# Mutating a minibinder against a cupin domain-containing protein

The target was a cupin domain-containing protein.

Target sequence: MSTGGAVVVRAAGEGRGFAIGPDRVVVKGATAHDGDGFSVIEYEGAAGAPGPPLHLHRGFEECWYILEGEVDFSLGEEVRRVGTGGFVLVPRDAPHTFRVAGGAPARWLGVFSPAGGLGLIEELGEILPADGPPDVEKVKALFARYQTEVVGGPIV

Starting binder sequence: MSEDEKEADDLLAWIFYLIWQLARLAKKRAEVARKREAGEEYDPEEDAELDEEFEEAARQLREFAREFKEVLRRLRRRQ

Folding the sequences together gives this model.
């Protein structure tokens, strides 16, 4: 049984922050580095912006707990609106995407297992410029490294 | 790379571009809406042009997403 890193204690809003396009992420922590454990972020999705294409992950799973606002969550054919206190569990191989709903920003806690799933989010923040179109070849290469497959379009 | 694989790559590139474009247009539309609701001066022709651009980009995105799904179905049948 591997032991994780140091104990992490954060006050509200604390953590390493960065942007992903119009959105903002704060990393709360991760318990392991080499293929087990979990990692945690707080995600703030901008109002009005579309979300990512419909996709799935072969190498990790995630859950969401909505802290504020509303999010439309898609399983491909069906869209469900989830508000504060709502929960989403996305197992490996499950197609999913989202869009912020209701005209206001939304915030949620995101958890990835194993912890390395956080890496996808961090690298997206590095390659999605705030002020220009994405470099699609970089996005495709990143998705491949995280065993992430696009299987449809976003919620429009 | 097969012809279907090339088509899927091209469509995906358009999908990512249109996602970015819609986000950019949504931000501009939100600022015009803020001015309008606050009683500040705004340009109604700009407002109408932004709405038209947004609607066309959204239409294109829906079309390319549909085509992308069909190409992926063809690729899966070959496996």
């Amino acid at each position: 049984m591997s032991t994780g890193g140091a104990v992490v204690v954060r006050a509200a809003g604390e953590g390493r922050g960065f942007a992903i396009g119009p959105d903002r992420v704060v990393v709360k922590g991760a318990t392991a580095h080499d293929g087990d454990g979990f990692s945690v972020i707080e995600y703030e999705g901008a109002a009005g912006a579309p979300g990512p294409p419909l996709h799935l992950h072969r190498g990790f799973e995630e859950c969401w707990y909505i802290l504020e606002g509303e999010v439309d969550f898609s399983l491909g054919e069906e869209v469900r609106r989830v508000g504060t206190g709502g929960f989403v569990l996305v197992p490996r191989d499950a197609p999913h995407t989202f869009r912020v709903a209701g005209g206001a920003p939304a915030r949620w806690l995101g958890v990835f297992s194993p912890a390395g799933g956080l890496g996808l989010i961090e690298e997206l923040g590095e390659i999605l410029p705030a002020d220009g179109p994405p470099d699609v070849e970089k996005v495709k290469a990143l998705f491949a490294r995280y065993q992430t497959e696009v299987v449809g379009g976003p919620i429009v | 790379m097969s012809e279907d694989e090339k088509e899927a790559d091209d469509l995906l590139a358009w999908i990512f571009y249109l996602i970015w474009q819609l986000a950019r247009l949504a931000k501009k539309r939100a600022e015009v809406a803020r001015k309008r609701e606050a009683g500040e001066e705004y340009d109604p022709e700009e407002d109408a042009e932004l709405d038209e651009e947004f609607e066309e980009a959204a239409r294109q995105l829906r079309e390319f997403a549909r085509e992308f799904k069909e190409v992926l179905r063809r690729l899966r049948r070959r496996q």

None of these binders was made or assayed; all structures and outcomes are computed predictions.

## 1. Phe68→Tyr

Phe68→Tyr, in the binder's second helix, was predicted to be neutral. Phenylalanine had rested against the target strand at Val150, Val151 and Gly152. Tyrosine added a hydrogen bond to the Val150 backbone but lost Val151, while binder Lys69 gained contact with Gly152. These changes may have offset one another. The starting design remained the incumbent, the best design so far.

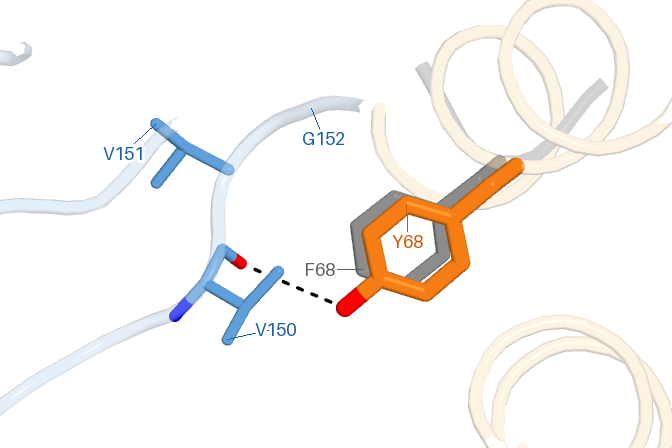
Phe68→Tyr is shown with the old side chain in gray, the new one in orange, and target Val150, Val151 and Gly152 in blue. Here and below, any dashes link polar atoms that lie close in one sampled model; the text counts only contacts that most of the models share.

## 2. Leu12→Phe/Leu22→Val/Leu61→Glu/Ala65→Leu

This mutant was far inferior to the incumbent by the score. Binder Leu12 had contacted target Lys140 and Val150, Leu22 had met Pro50, Leu61 had covered Pro154 and Val156, and Ala65 had grazed Gly153. The mutant could not be placed reliably, so its contacts were unknown. Crowding or a charge beside nonpolar residues might have contributed.

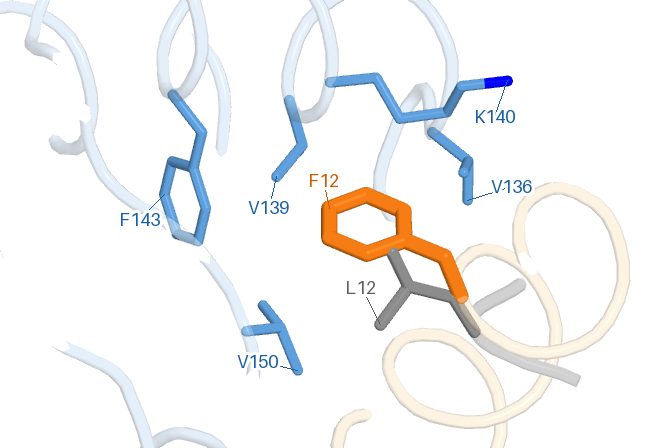
Leu12→Phe is shown with target Val136, Val139, Lys140, Phe143 and Val150.

## 3. Asp9→Leu/Phe16→Arg/Leu22→Tyr/Lys69→Met

Together these mutations were predicted to weaken binding greatly. The binder adopted a different pose, losing the salt bridges from its Asp9 and Lys69 to target Lys140 and Glu77, and the contact from Leu22 to Pro50. Phe16 had nestled among target Pro53, Val136, Val139 and Phe143, whereas arginine only brushed Gly152 and Gly153. That hydrophobic patch probably suited a charge poorly, though the arginine's effect was not isolated.

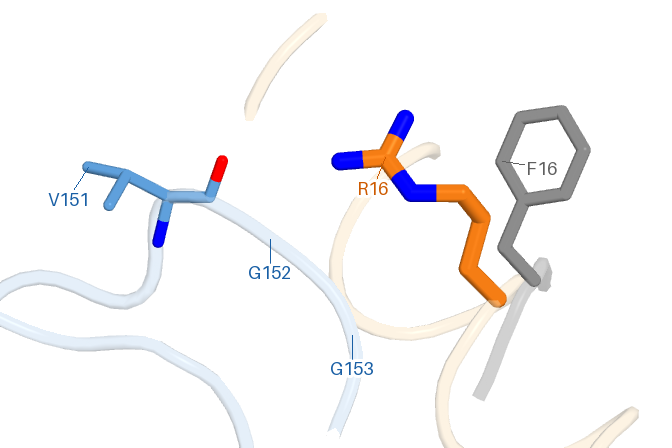
Phe16→Arg appears near target Val151, Gly152 and Gly153, with the old binder superimposed on the new pose.

## 4. Ala13→Thr

The modelled interface improved with Ala13→Thr, in the first helix. Threonine kept alanine's contact with target Val136 and added a hydrogen bond to target Lys140. Its methyl and hydroxyl groups plausibly suited this boundary between nonpolar and charged surface. Elsewhere, binder Asp9 gained a backbone hydrogen bond to Lys140, and binder Ala26 lost contact with Gly48. This mutant became the incumbent.

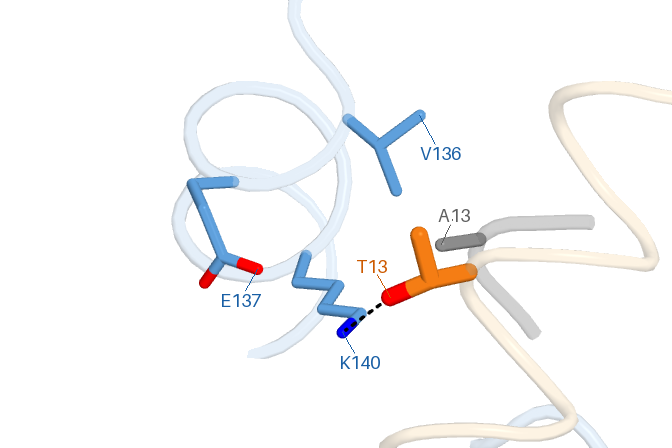
Ala13→Thr is drawn beside target Val136, Glu137 and Lys140.

## 5. Phe68→Trp

On the new incumbent, Phe68→Trp was predicted to be strongly deleterious. Tryptophan lay against target Val150, Val151 and Gly152, as phenylalanine had, so the contacts did not explain the decline. Since tyrosine had been tolerated, the wider indole ring may have fitted awkwardly against the strand.

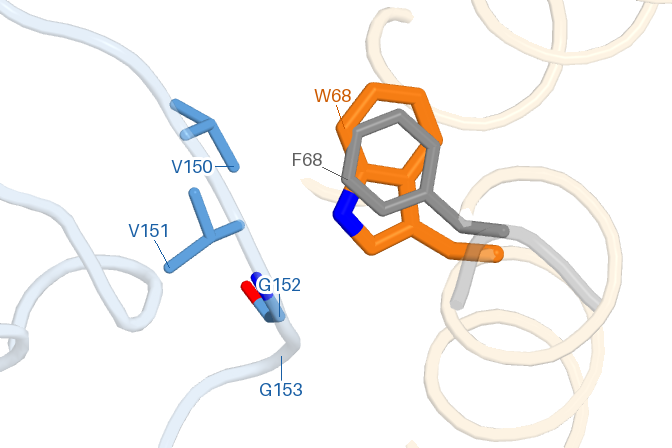
Phe68→Trp is shown along target Val150 to Gly153.

## 6. Ile15→Phe/Leu61→Ile/Arg62→Tyr/Ala65→Gln

This combination was expected to be a much weaker binder. Binder Ile15 had only skimmed target Pro53 and Pro154, whereas phenylalanine leaned on Gly152 and Gly153. Binder Gln65 also met Gly153 more fully than alanine had. Ile61 kept the contacts with target Pro154 and Val156, and Tyr62 kept Val156. No obvious loss explained the result, although extra bulk against the glycine backbone might have crowded the interface.

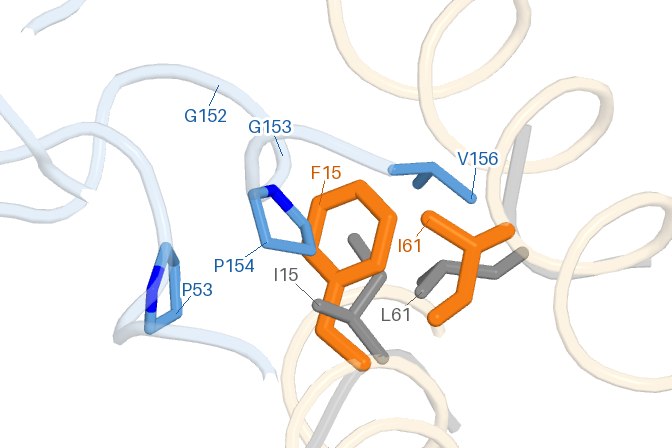
Leu61→Ile and Ile15→Phe appear with target Pro53, Gly152, Gly153, Pro154 and Val156.

## 7. Leu12→Phe

By itself, Leu12→Phe was inferior by the score. The ring retained leucine's contacts with target Lys140 and Val150 and reached Val136, Val139 and Phe143 on the target helix. Binder Ala26 regained Gly48, but Asp9 lost its backbone hydrogen bond to Lys140. The larger residue may have nudged the first helix out of place; touching more of the target was no guarantee of a better fit.

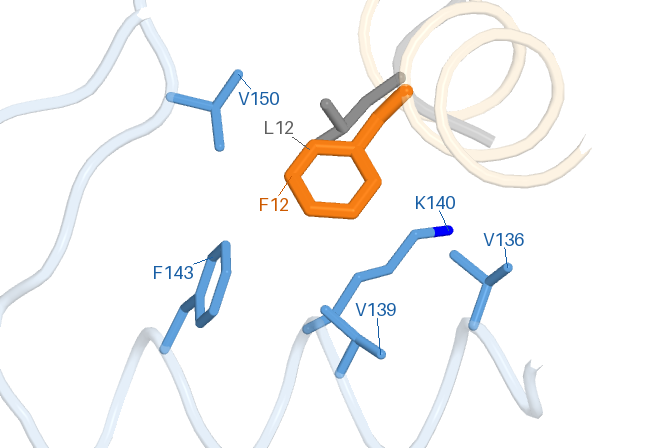
Leu12→Phe is drawn among target Val136, Val139, Lys140, Phe143 and Val150.

## 8. Ile15→Leu/Phe16→Asp/Trp20→Leu/Leu22→Phe

The modelled interface deteriorated sharply with these first-helix mutations, and no dependable pose emerged. Binder Trp20 had covered the target loop from Gly132 to Pro134 and hydrogen-bonded to the Gly132 backbone, which leucine's side chain could not do. Aspartate put a charge where Phe16 had met the hydrophobic patch. Both were plausible costs, but inseparable from the changes at binder Ile15 and Leu22.

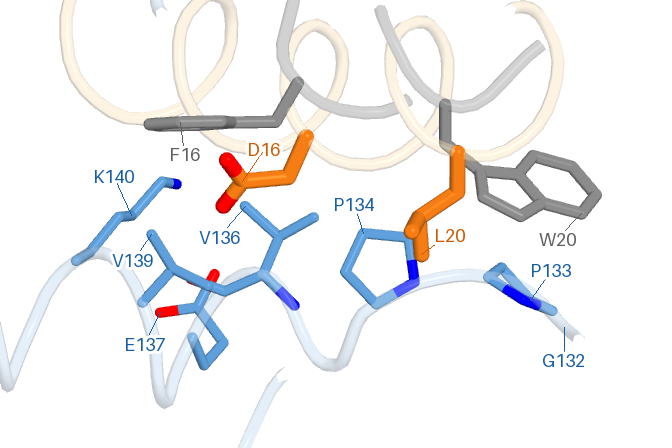
Trp20→Leu and Phe16→Asp are overlaid on the earlier pose, near target Gly132 to Pro134, Val136, Glu137, Val139 and Lys140.

## 9. Asp9→Trp/Phe16→Val/Ile19→Tyr/Arg62→Val

These mutations were predicted to weaken binding severely. Tryptophan could not reproduce binder Asp9's salt bridge to target Lys140, and valine had less reach than Phe16. Binder Ile19 had contacted target Pro53 and Pro154, and Arg62 had met Val156. With the mutant's placement uncertain, no new contacts could point to a cause.

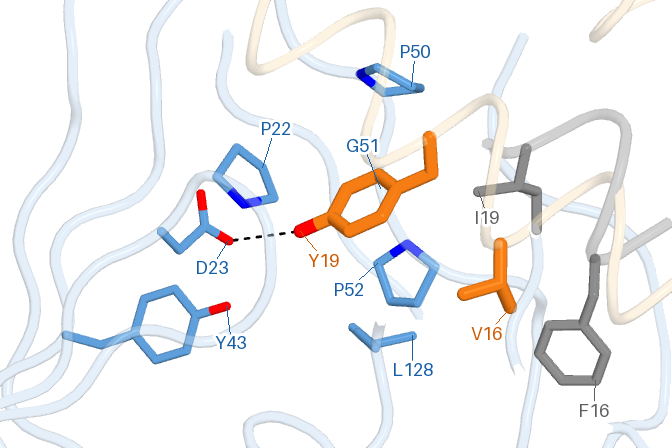
Ile19→Tyr and Phe16→Val are shown with target Pro22, Asp23, Tyr43, Pro50 to Pro52 and Leu128.

## 10. Phe16→Leu/Ala23→Gln/Leu61→Thr/Phe64→Tyr

This mutant was expected to be a stronger binder. Where binder Ala23 had scarcely reached target Pro50, glutamine lay against target Pro22, Ala49 and Pro50 and hydrogen-bonded to the Pro50 backbone. Binder Ala26 also gained Ala49. Leu16 kept target Pro53, Val136 and Val139 but lost Phe143, and Thr61 kept Pro154 and Val156. Binder position 64 made no consistent contact before or after.

An amide reaching exposed loop backbone offered an attractive explanation, but no mutant isolated it. All four mutations joined Thr13 in the new incumbent.

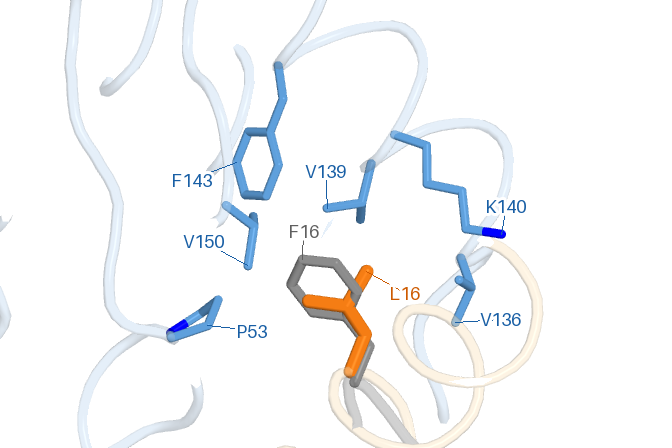
Phe16→Leu appears with target Pro53, Val136, Val139, Lys140, Phe143 and Val150.

## 11. Phe54→Tyr/Ala58→Asp/Phe68→Ala/Leu72→Glu

By the score, this second-helix mutant was far inferior. Binder Tyr54 gained hydrogen bonds to target Arg99 and the Gly48 backbone, while Asp58, like alanine, only grazed Val156. Shrinking binder Phe68 gave up target Val150 and Val151, leaving Gly152, and Glu72 set a charge against Val151 in place of leucine. Poorer hydrophobic coverage of the strand may have outweighed the new bonds.

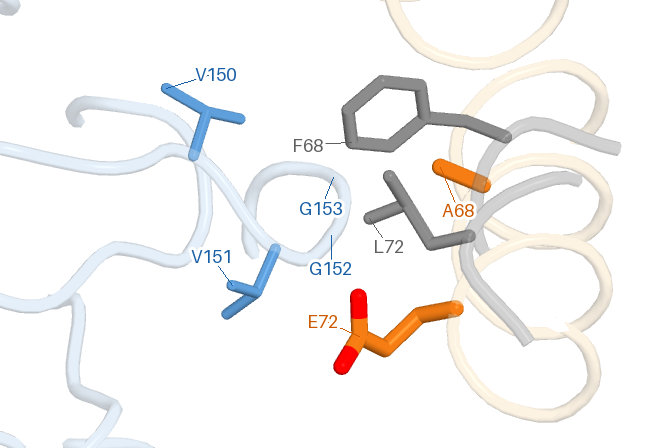
Phe68→Ala and Leu72→Glu are drawn along target Val150 to Gly153.

## 12. Thr13→Glu/Leu22→Tyr/Ala26→Ser/Leu72→Tyr

This set was predicted to be highly deleterious. Binder Tyr22 reached target Val156 as well as Pro50, Ser26 traded Ala49 for a hydrogen bond to the Gly48 backbone, and Tyr72 bonded to Glu149 while keeping Val151. However, binder Glu13 lacked threonine's hydrogen bond to target Lys140, and Asp9 lost its backbone bond there too. The gains perhaps failed to compensate for disturbing that network.

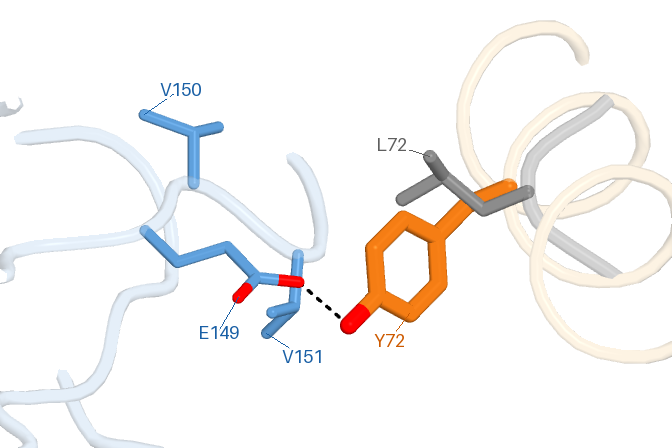
Leu72→Tyr is shown beside target Glu149, Val150 and Val151.

## 13. Leu16→Ala/Leu22→Ile/Ala26→Ser/Leu72→Trp

With these mutations, the modelled interface deteriorated. Binder Ala16 kept target Val136 but lost Pro53 and Val139, possibly leaving the patch underfilled. Ile22 still met target Pro50, Ser26 again traded Ala49 for a bond to Gly48, and Trp72 added Glu149. Elsewhere, binder Leu12 lost Lys140 and Gln23 lost its hydrogen bond to Pro50, so the cost may have been shared.

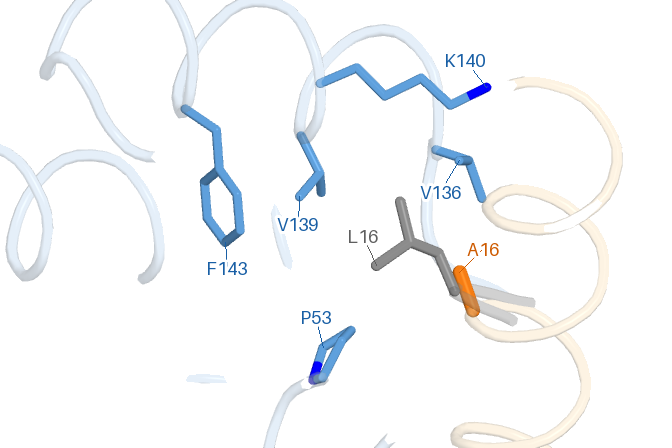
Leu16→Ala is drawn among target Pro53, Val136, Val139, Lys140 and Phe143.

## 14. Thr13→Asp/Ala58→Asp/Arg62→Phe/Phe68→Trp

A much weaker binder was expected from this combination. Binder Asp13 formed a salt bridge with target Lys140 but sat near the like-charged Glu137, and Asp9 lost its backbone hydrogen bond. Binder Asp58 and Phe62 both rested on target Val156, while Trp68 lost Val151. Phe68→Trp had already fared badly alone, so charge repulsion need not have been the cause.

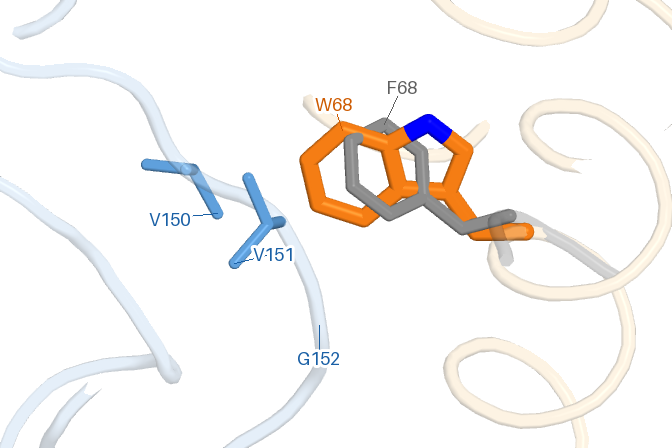
Phe68→Trp appears beside target Val150, Val151 and Gly152.

## 15. Ile19→Pro

Ile19→Pro was predicted to weaken binding. Proline kept target Pro154 and exchanged Pro53 for Pro50. Binder Ile15 picked up Pro53, but Leu22 lost its contact with Pro50 and Gln23 its hydrogen bond there. Lacking a backbone amide hydrogen, proline may have distorted the first helix and displaced the following turn.

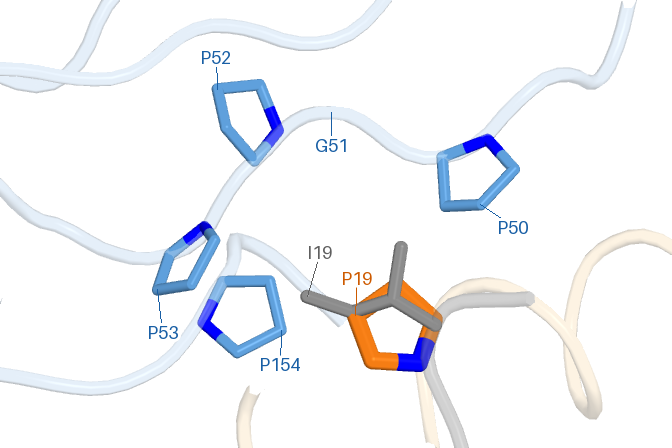
Ile19→Pro is shown with target Pro50 to Pro53 and Pro154.

## 16. Tyr17→Leu

The predicted effect of Tyr17→Leu was neutral. From the first helix, tyrosine had leaned on target Pro133, whereas leucine met Val136. One nonpolar contact apparently substituted for another, and the incumbent was retained.

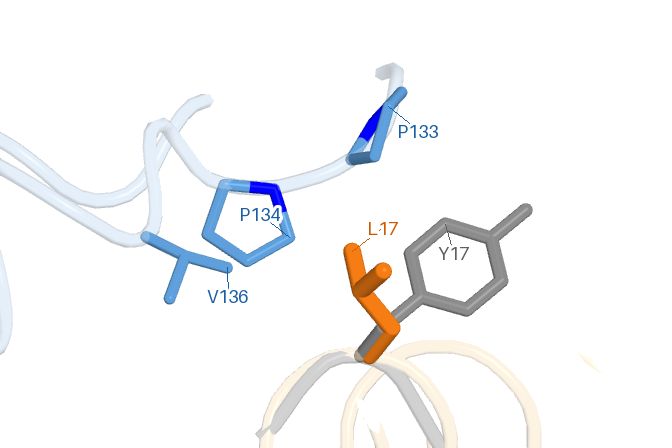
Tyr17→Leu is drawn near target Pro133, Pro134 and Val136.

## The final design and what the predictions favored

Mutant 10 was the best overall and far superior to the start by the score. It carried Ala13→Thr/Phe16→Leu/Ala23→Gln/Leu61→Thr/Phe64→Tyr.

Final binder sequence: MSEDEKEADDLLTWILYLIWQLQRLAKKRAEVARKREAGEEYDPEEDAELDEEFEEAARQTREYAREFKEVLRRLRRRQ

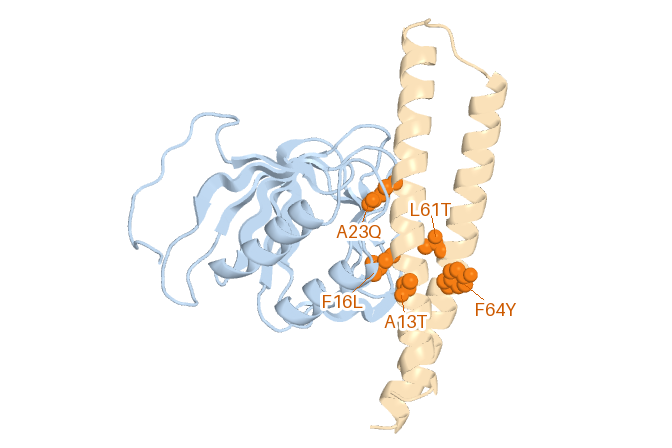
The final complex is shown with the target in pale blue, the binder in pale orange and the mutated side chains as orange spheres.

The predictions favored a hydrophobic face of moderate bulk. Binder Leu12, Leu16 and Ile19 covered the target's valines and prolines, and Trp20 lay on its Gly132 loop. Phenylalanine or tyrosine at binder position 68, alongside Leu72, suited the target's Val150 strand, while Thr61 and Arg62 met Val156. Position 17 accepted tyrosine or leucine.

Around that face, the favored design offered well-placed polar groups: Asp9 and Thr13 toward target Lys140, and Gln23 toward the Pro50 backbone. Of these, only Thr13 had its benefit isolated.

The predictions argued against phenylalanine at binder position 12, proline at 19 and tryptophan at 68. Less certainly, because the mutations came in groups, they disfavored charge at 16, alanine at 16 or 68, and acidic residues at 13 or 72.